This site on N-ethylmaleimide reductase poses a double chemical problem. A target strand offers backbone groups that need hydrogen-bond partners, while the surface beside it is largely hydrophobic, and a binder has to suit both at once.

Target sequence: MLARRDYTAMSSSQPGKKSPLGVHAQGGHIAVQLWHTGRISHSSLQPGGQAPVAPSAINAGTRTSLRDENGQAIRVETSTPRALDTHEIPGIVNDFRQAIANAREAGFDLVELHAAHGYLLHQFLSPSSNHRTDQYGGSVENRARLVLDVIDAGIEEWGADRIGIRLSPVGTFQNVDNGPNEEADAPLSD

Starting minibinder, 64 residues: MRVIVANLRLPNGLHMRIALVGPDIEVEDAIEAARALSGPEPDVEYPSETGEVDVYLPARLRRR

A model of the two together, with the target as the first chain:
Amino acid sequence: MLARRDYTAMSSSQPGKKSPLGVHAQGGHIAVQLWHTGRISHSSLQPGGQAPVAPSAINAGTRTSLRDENGQAIRVETSTPRALDTHEIPGIVNDFRQAIANAREAGFDLVELHAAHGYLLHQFLSPSSNHRTDQYGGSVENRARLVLDVIDAGIEEWGADRIGIRLSPVGTFQNVDNGPNEEADAPLSD
Amino acid sequence: MRVIVANLRLPNGLHMRIALVGPDIEVEDAIEAARALSGPEPDVEYPSETGEVDVYLPARLRRR
């Protein structure tokens, strides 16, 4: 009785390992969407000013936002990315796995994997951005390999009940570049 | 009922958009959530958008 086990009243401001419990105590919910920007980036946003990574070294041909000295958003052209080496790709999967594990340990309710809008996972899925010749490119199965490995990692970490995925319809932002001789993935989410 | 959205940037190229929904949530709840995901000094990128929160954290908190 002298032991303080009232977890709800006093610990909301001290994020040990089980942080957002205050949200739940108030009847709230907390979720996180998780993505990798891939080529939708600029070298100034990368560690050491290096090129962003992508399945292939193809510039997105669009703009991304930075902040200037005054905190104002400025739009800059995306940098030309470097293609990931085949052996680096398991490290990408592990980065997603670790982020999912962190969300579970922090007490989040769910994670949505963002494989849409031209970000990295979508870049691997789409033939227009993925010109690889290894096991991650070419066929539909190969192009889907990275996203499926990330899904499998999330299920292993947290279980299928907590992992969602967002997909773009083919041709939404990148136009379908898969003319008569190649298929894009079927859309399944909104 | 309130919605607060915060964008967290990780050094490995990952981004996490944190969404909180609830009657009495505050900006500090979003910052605590970001700390839980990335450590004590998160690199949070808050666009001025929905969720009734304008929060700005300096980029100097990033580490390699």

Every structure and binding outcome here was computed rather than measured.

At the start, the binder's second strand, from Gly13 to Val21, paired with the target backbone from Thr37 to His29. Its first helix lay against target Val23, Asn102, Ala103 and Phe108. Each mutant was made from the working design, the best so far.

## R17L and P23L

Binder Arg17 paired backbones with target Gln33, made a further hydrogen bond to it and rested on Trp35. Loop residue Pro23 grazed target Gln26 and Gly27. This mutant was predicted to bind far more loosely and was dropped. Leu17 kept the pairing and the Trp35 contact but lost the extra bond, while Leu23 made no lasting contact. The missing bond may have mattered, though neither edit was isolated.

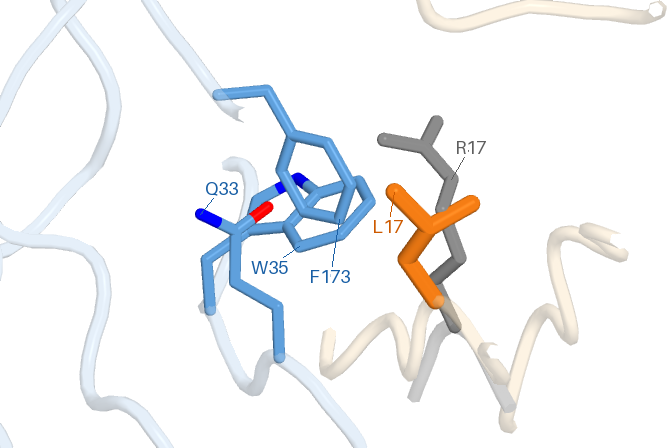
R17L near target Gln33 and Trp35, with the old side chain gray, the new one orange and target residues blue. Each close-up shows one of several predicted models, with close polar atoms joined by dashes; the text goes by what most predictions agree on, which may be fewer bonds.

## R9Y and A33H

Binder Arg9, in the first strand, brushed target Leu45, and helix residue Ala33 sat against target Phe108. With both edits, modelled binding became far looser, and the starting design stayed. No reliable pose emerged, so crowding of Phe108 by the larger histidine is only a conjecture.

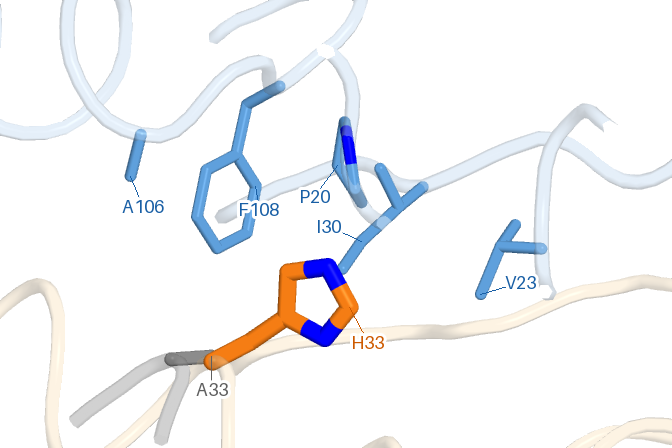
A33H near target Ile30, Ala106 and Phe108.

## L37M

On the binder helix, Leu37 touched target Asn102, Ala103 and Phe108, with a backbone hydrogen bond to Asn102. The edit left predicted affinity about as it was and was not kept. Met37 added target Ala99 but lost the bond, and other packing rearranged, suggesting an even trade.

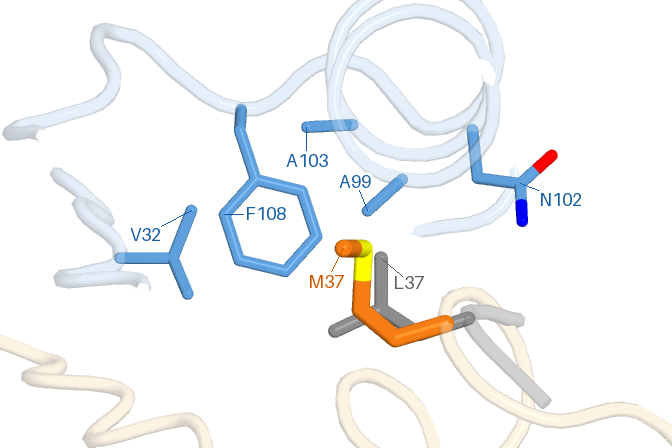
L37M among target Ala99, Asn102, Ala103 and Phe108.

## A19H and V21T

Binder Ala19 and Val21 paired backbones with target Ala31 and His29. There was reason to expect stronger binding from this mutant, which became the working design. Both pairings survived, His19 hydrogen-bonded to and lay against target Gln33, and binder Arg17 also settled against Gln33. These contacts plausibly helped, though Thr21, polar and well suited to strands, may have contributed.

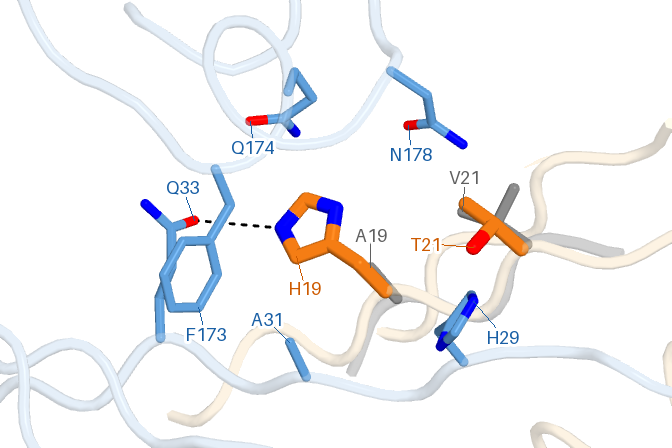
A19H and V21T beside target His29, Ala31 and Gln33.

## V44I

Binder Val44 lay in a loop without stable target contact. The mutant was predicted to bind much like the working design and was set aside. Ile44 also stayed clear of the target, and a new contact between binder Glu45 and target Arg67 brought no evident benefit.

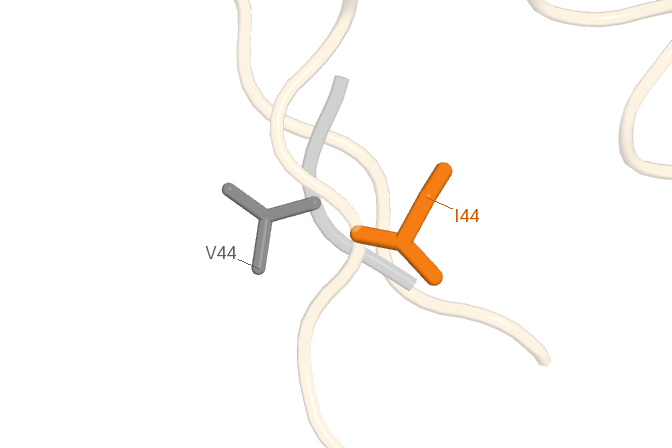
V44I, with no target residue close enough to draw.

## N12Q and R60F

In the binder's loops, Asn12 touched target Asp95 and bonded through its backbone to His36, while Arg60 had no steady partner. Once both were replaced, computed binding was far looser, and the pair was discarded. Gln12 lost Asp95, and Phe60 reached target Ala99. The shifted pose also broke binder His19's bond to target Gln33 and reduced strand packing, probably outweighing the new contact.

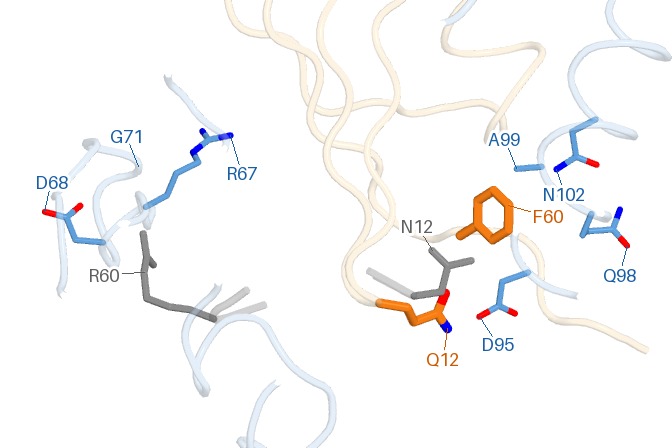
N12Q and R60F near target Asp95, Ala99 and Asn102.

## M16E and E28L

Binder Met16 reached from the pairing strand to target Val32, Leu34 and Ala99; helix residue Glu28 made no lasting contact. These edits weakened predicted affinity and were dropped. Glu16 lost Ala99, and Leu28 found no partner. Placing a carboxylate against hydrophobic Val32 and Leu34 was the likely cost.

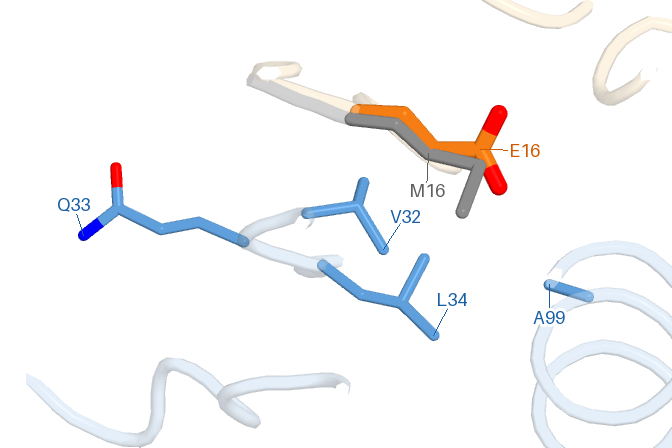
M16E facing target Val32, Leu34 and Ala99.

## M16A and H19T

Binder Met16 still occupied that patch, and His19 engaged target Ala31 and Gln33. Binding was expected to be stronger, and both edits were carried forward. Ala16 only skimmed the target, and Thr19 kept just the Ala31 pairing. Binder Arg9 and Asn12 gained hydrogen bonds to the backbones of target Leu45 and Asp95, while bonds to target His36 and Thr37 disappeared. Smaller side chains may have let the strand settle better, but neither edit can be credited alone.

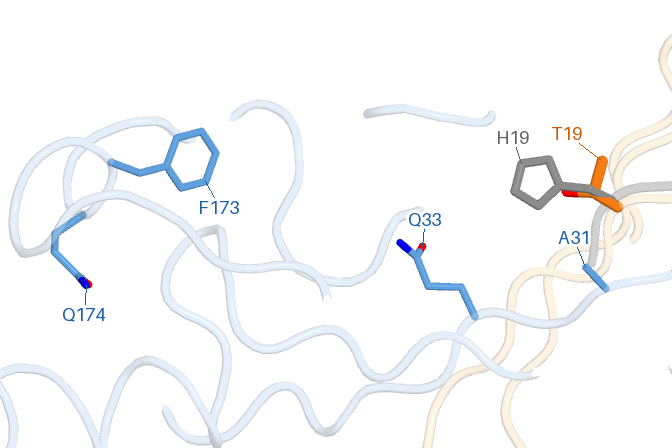
H19T beside target Ala31 and Gln33.

## G22A and Y46R

Binder Gly22 grazed target Gly28, and Tyr46, in the third strand, had no stable contact. The mutant was predicted to bind about like the working design, which stayed. Ala22 met target Gln26, while Arg46 remained free. Binder Asp24 and Ala36 also reached target Gln26 and Ala106, so any gain may have been offset by Y46R.

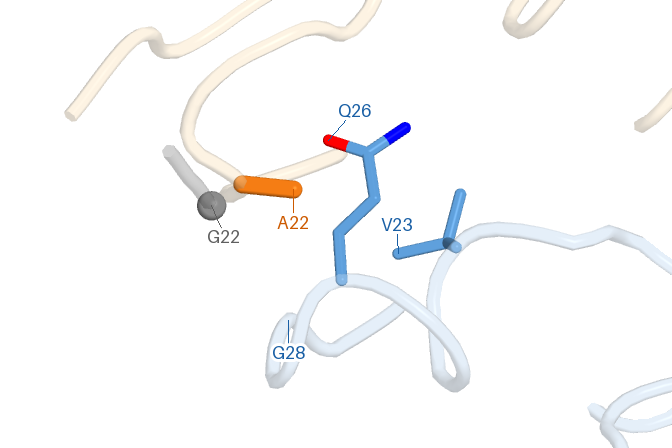
G22A near target Val23, Gln26 and Gly28.

## Y56K and R63Q

Binder loop residues Tyr56 and Arg63 had no steady hold on the target. With these edits, the modelled binder bound about as before, and neither was kept. The replacements made no lasting contact either, consistent with positions outside the interface.

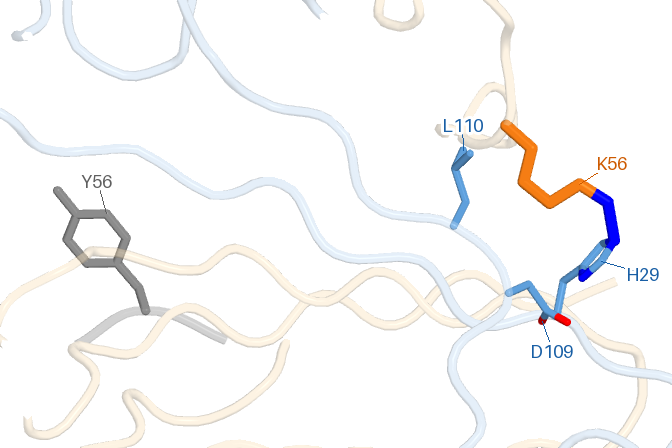
Y56K near target His29, Asp109 and Leu110, with the old binder laid onto the new pose.

## P47A

Binder Pro47 sat in the third strand without stable target contact. The edit improved predicted affinity and joined the working design. The pose shifted, but Ala47 gained no partner, so contacts do not explain the result. Replacing proline restores a backbone NH, which may have steadied the binder's sheet.

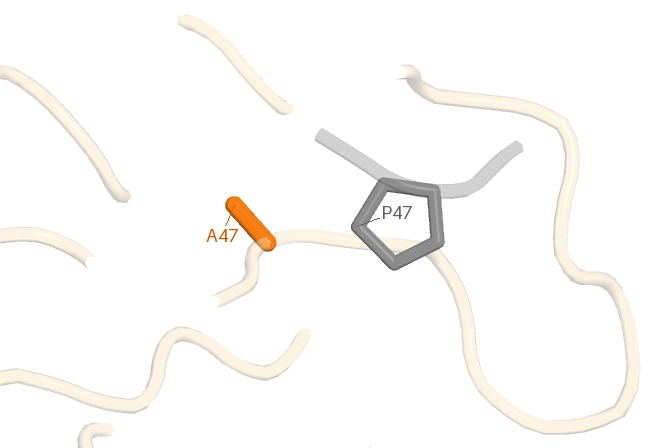
P47A, with the old binder laid onto the new pose and no target residue close enough to draw.

## Y46R

Binder Tyr46, still without a steady partner, was now edited alone. There was reason to expect weaker binding, so tyrosine stayed. Arg46 brushed target Arg67; repulsion between like charges, or loss of a good strand former, could account for the decline.

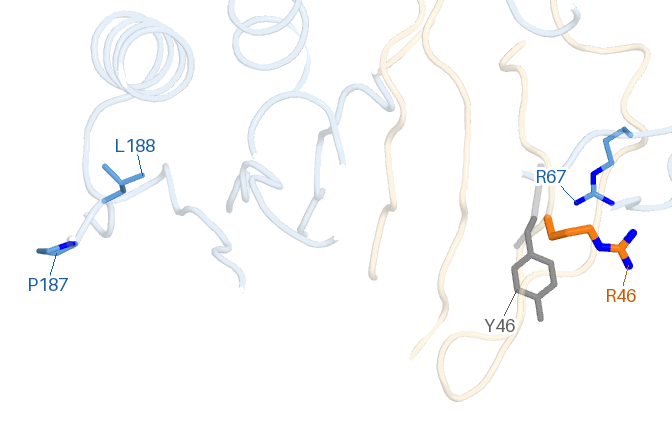
Y46R near target Arg67, Pro187 and Leu188.

## A33L

Binder Ala33 rested against target Phe108. This mutant was predicted to bind far more loosely and was rejected. Leu33 kept Phe108 and added target Ile30, but the pose moved and binder Leu20 lost target Val23. Together with the earlier histidine mutant, this suggested too little room for a large side chain, even a hydrophobic one.

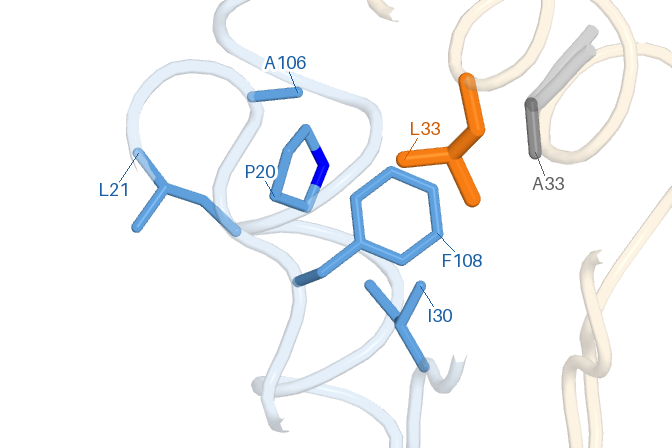
A33L against target Ile30 and Phe108.

## A16T and T21D

Binder Ala16 skimmed target Val32 through Trp35, and Thr21 paired with target His29. Once both were changed, computed binding loosened, and the working design stood. Thr16 lay against Val32, Asp21 added a hydrogen bond to His29, and binder Leu14 regained target Leu34. These gains leave the decline unexplained, although aspartate is a poor strand former and costly to desolvate.

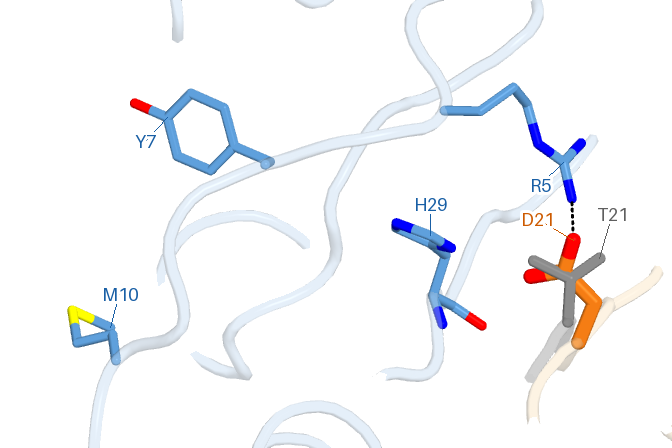
T21D near target Arg5, Tyr7 and His29.

## D29A and E32M

On the binder helix, Asp29 touched target Val23 and Glu32 touched target Leu21. The pair weakened predicted affinity and was dropped. Ala29 scarcely reached Val23, Met32 turned to target Lys18, and binder Leu20 lost Val23. Thinner packing around that valine was a plausible cause.

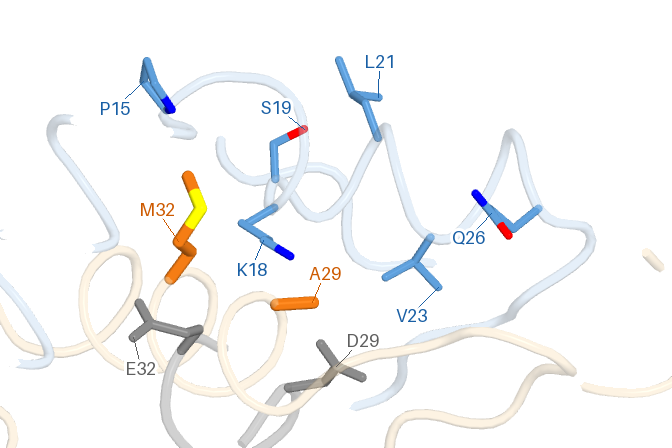
D29A and E32M near target Lys18, Leu21 and Val23.

## R9M

In the working design, binder Arg9 now only grazed target Leu45. The edit was expected to make binding weaker, and arginine stayed. Met9 had no stable contact. Methionine cannot donate the hydrogen bond that arginine had made earlier, but so faint a contact supports that explanation only weakly.

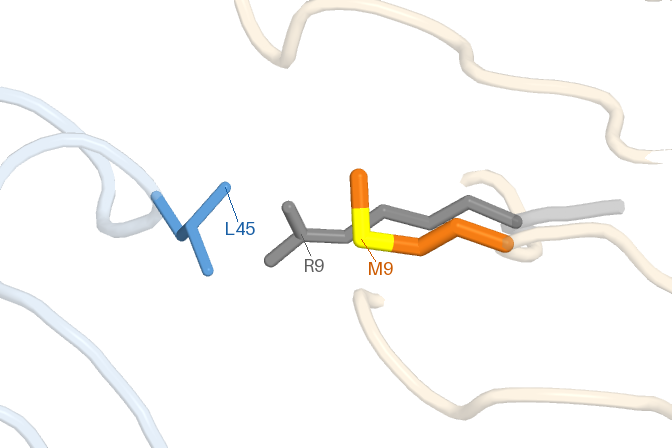
R9M near target Leu45.

## L37M and Y46R

Binder Leu37 touched target Asn102, Ala103 and Phe108, while Tyr46 remained unengaged. This mutant was predicted to bind more loosely and was not kept. Met37 traded Asn102 for target Ala99, and Arg46 made no lasting contact. The earlier single edits point to Y46R as the likelier cause.

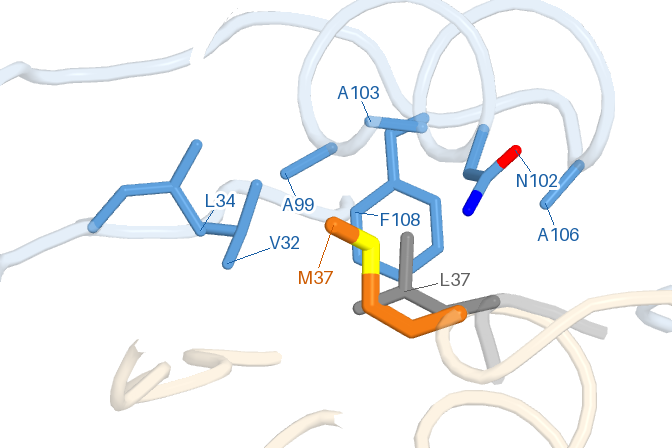
L37M among target Ala99, Asn102, Ala103 and Phe108.

## The final design and the target's preferences

The best design carried M16A, A19T (by way of histidine), V21T and P47A. It was predicted to bind far more tightly than the start, with a confidently modelled interface.

Final sequence: MRVIVANLRLPNGLHARITLTGPDIEVEDAIEAARALSGPEPDVEYASETGEVDVYLPARLRRR

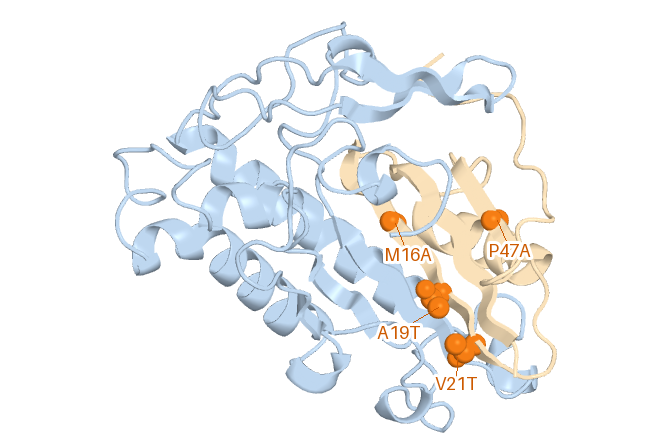
The final complex, with the target pale blue, the binder pale orange and side chains that differ from the start as orange spheres.

The predictions favored a binder strand whose His15, Arg17, Thr19 and Thr21 paired with target Trp35, Gln33, Ala31 and His29. Alanine at binder position 16 and threonines at 19 and 21 did best, though all arrived in paired edits. Binder Leu14, Ile18 and Leu20, never varied, supplied hydrophobic packing against target Phe96, Phe108, Val23 and Ile30. On the binder helix, the predictions favored small Ala33 beside target Phe108 and a hydrophobic residue at 37, with Asp29 and Glu32 retained. Elsewhere in the binder, they favored Arg9, Asn12, Tyr46 and alanine over proline at 47.

They argued against bulk at binder position 33, methionine at 9 and arginine at 46 and, less certainly, against acids at 16 or 21 and leucine at 17. Added contacts alone were a poor guide to predicted affinity.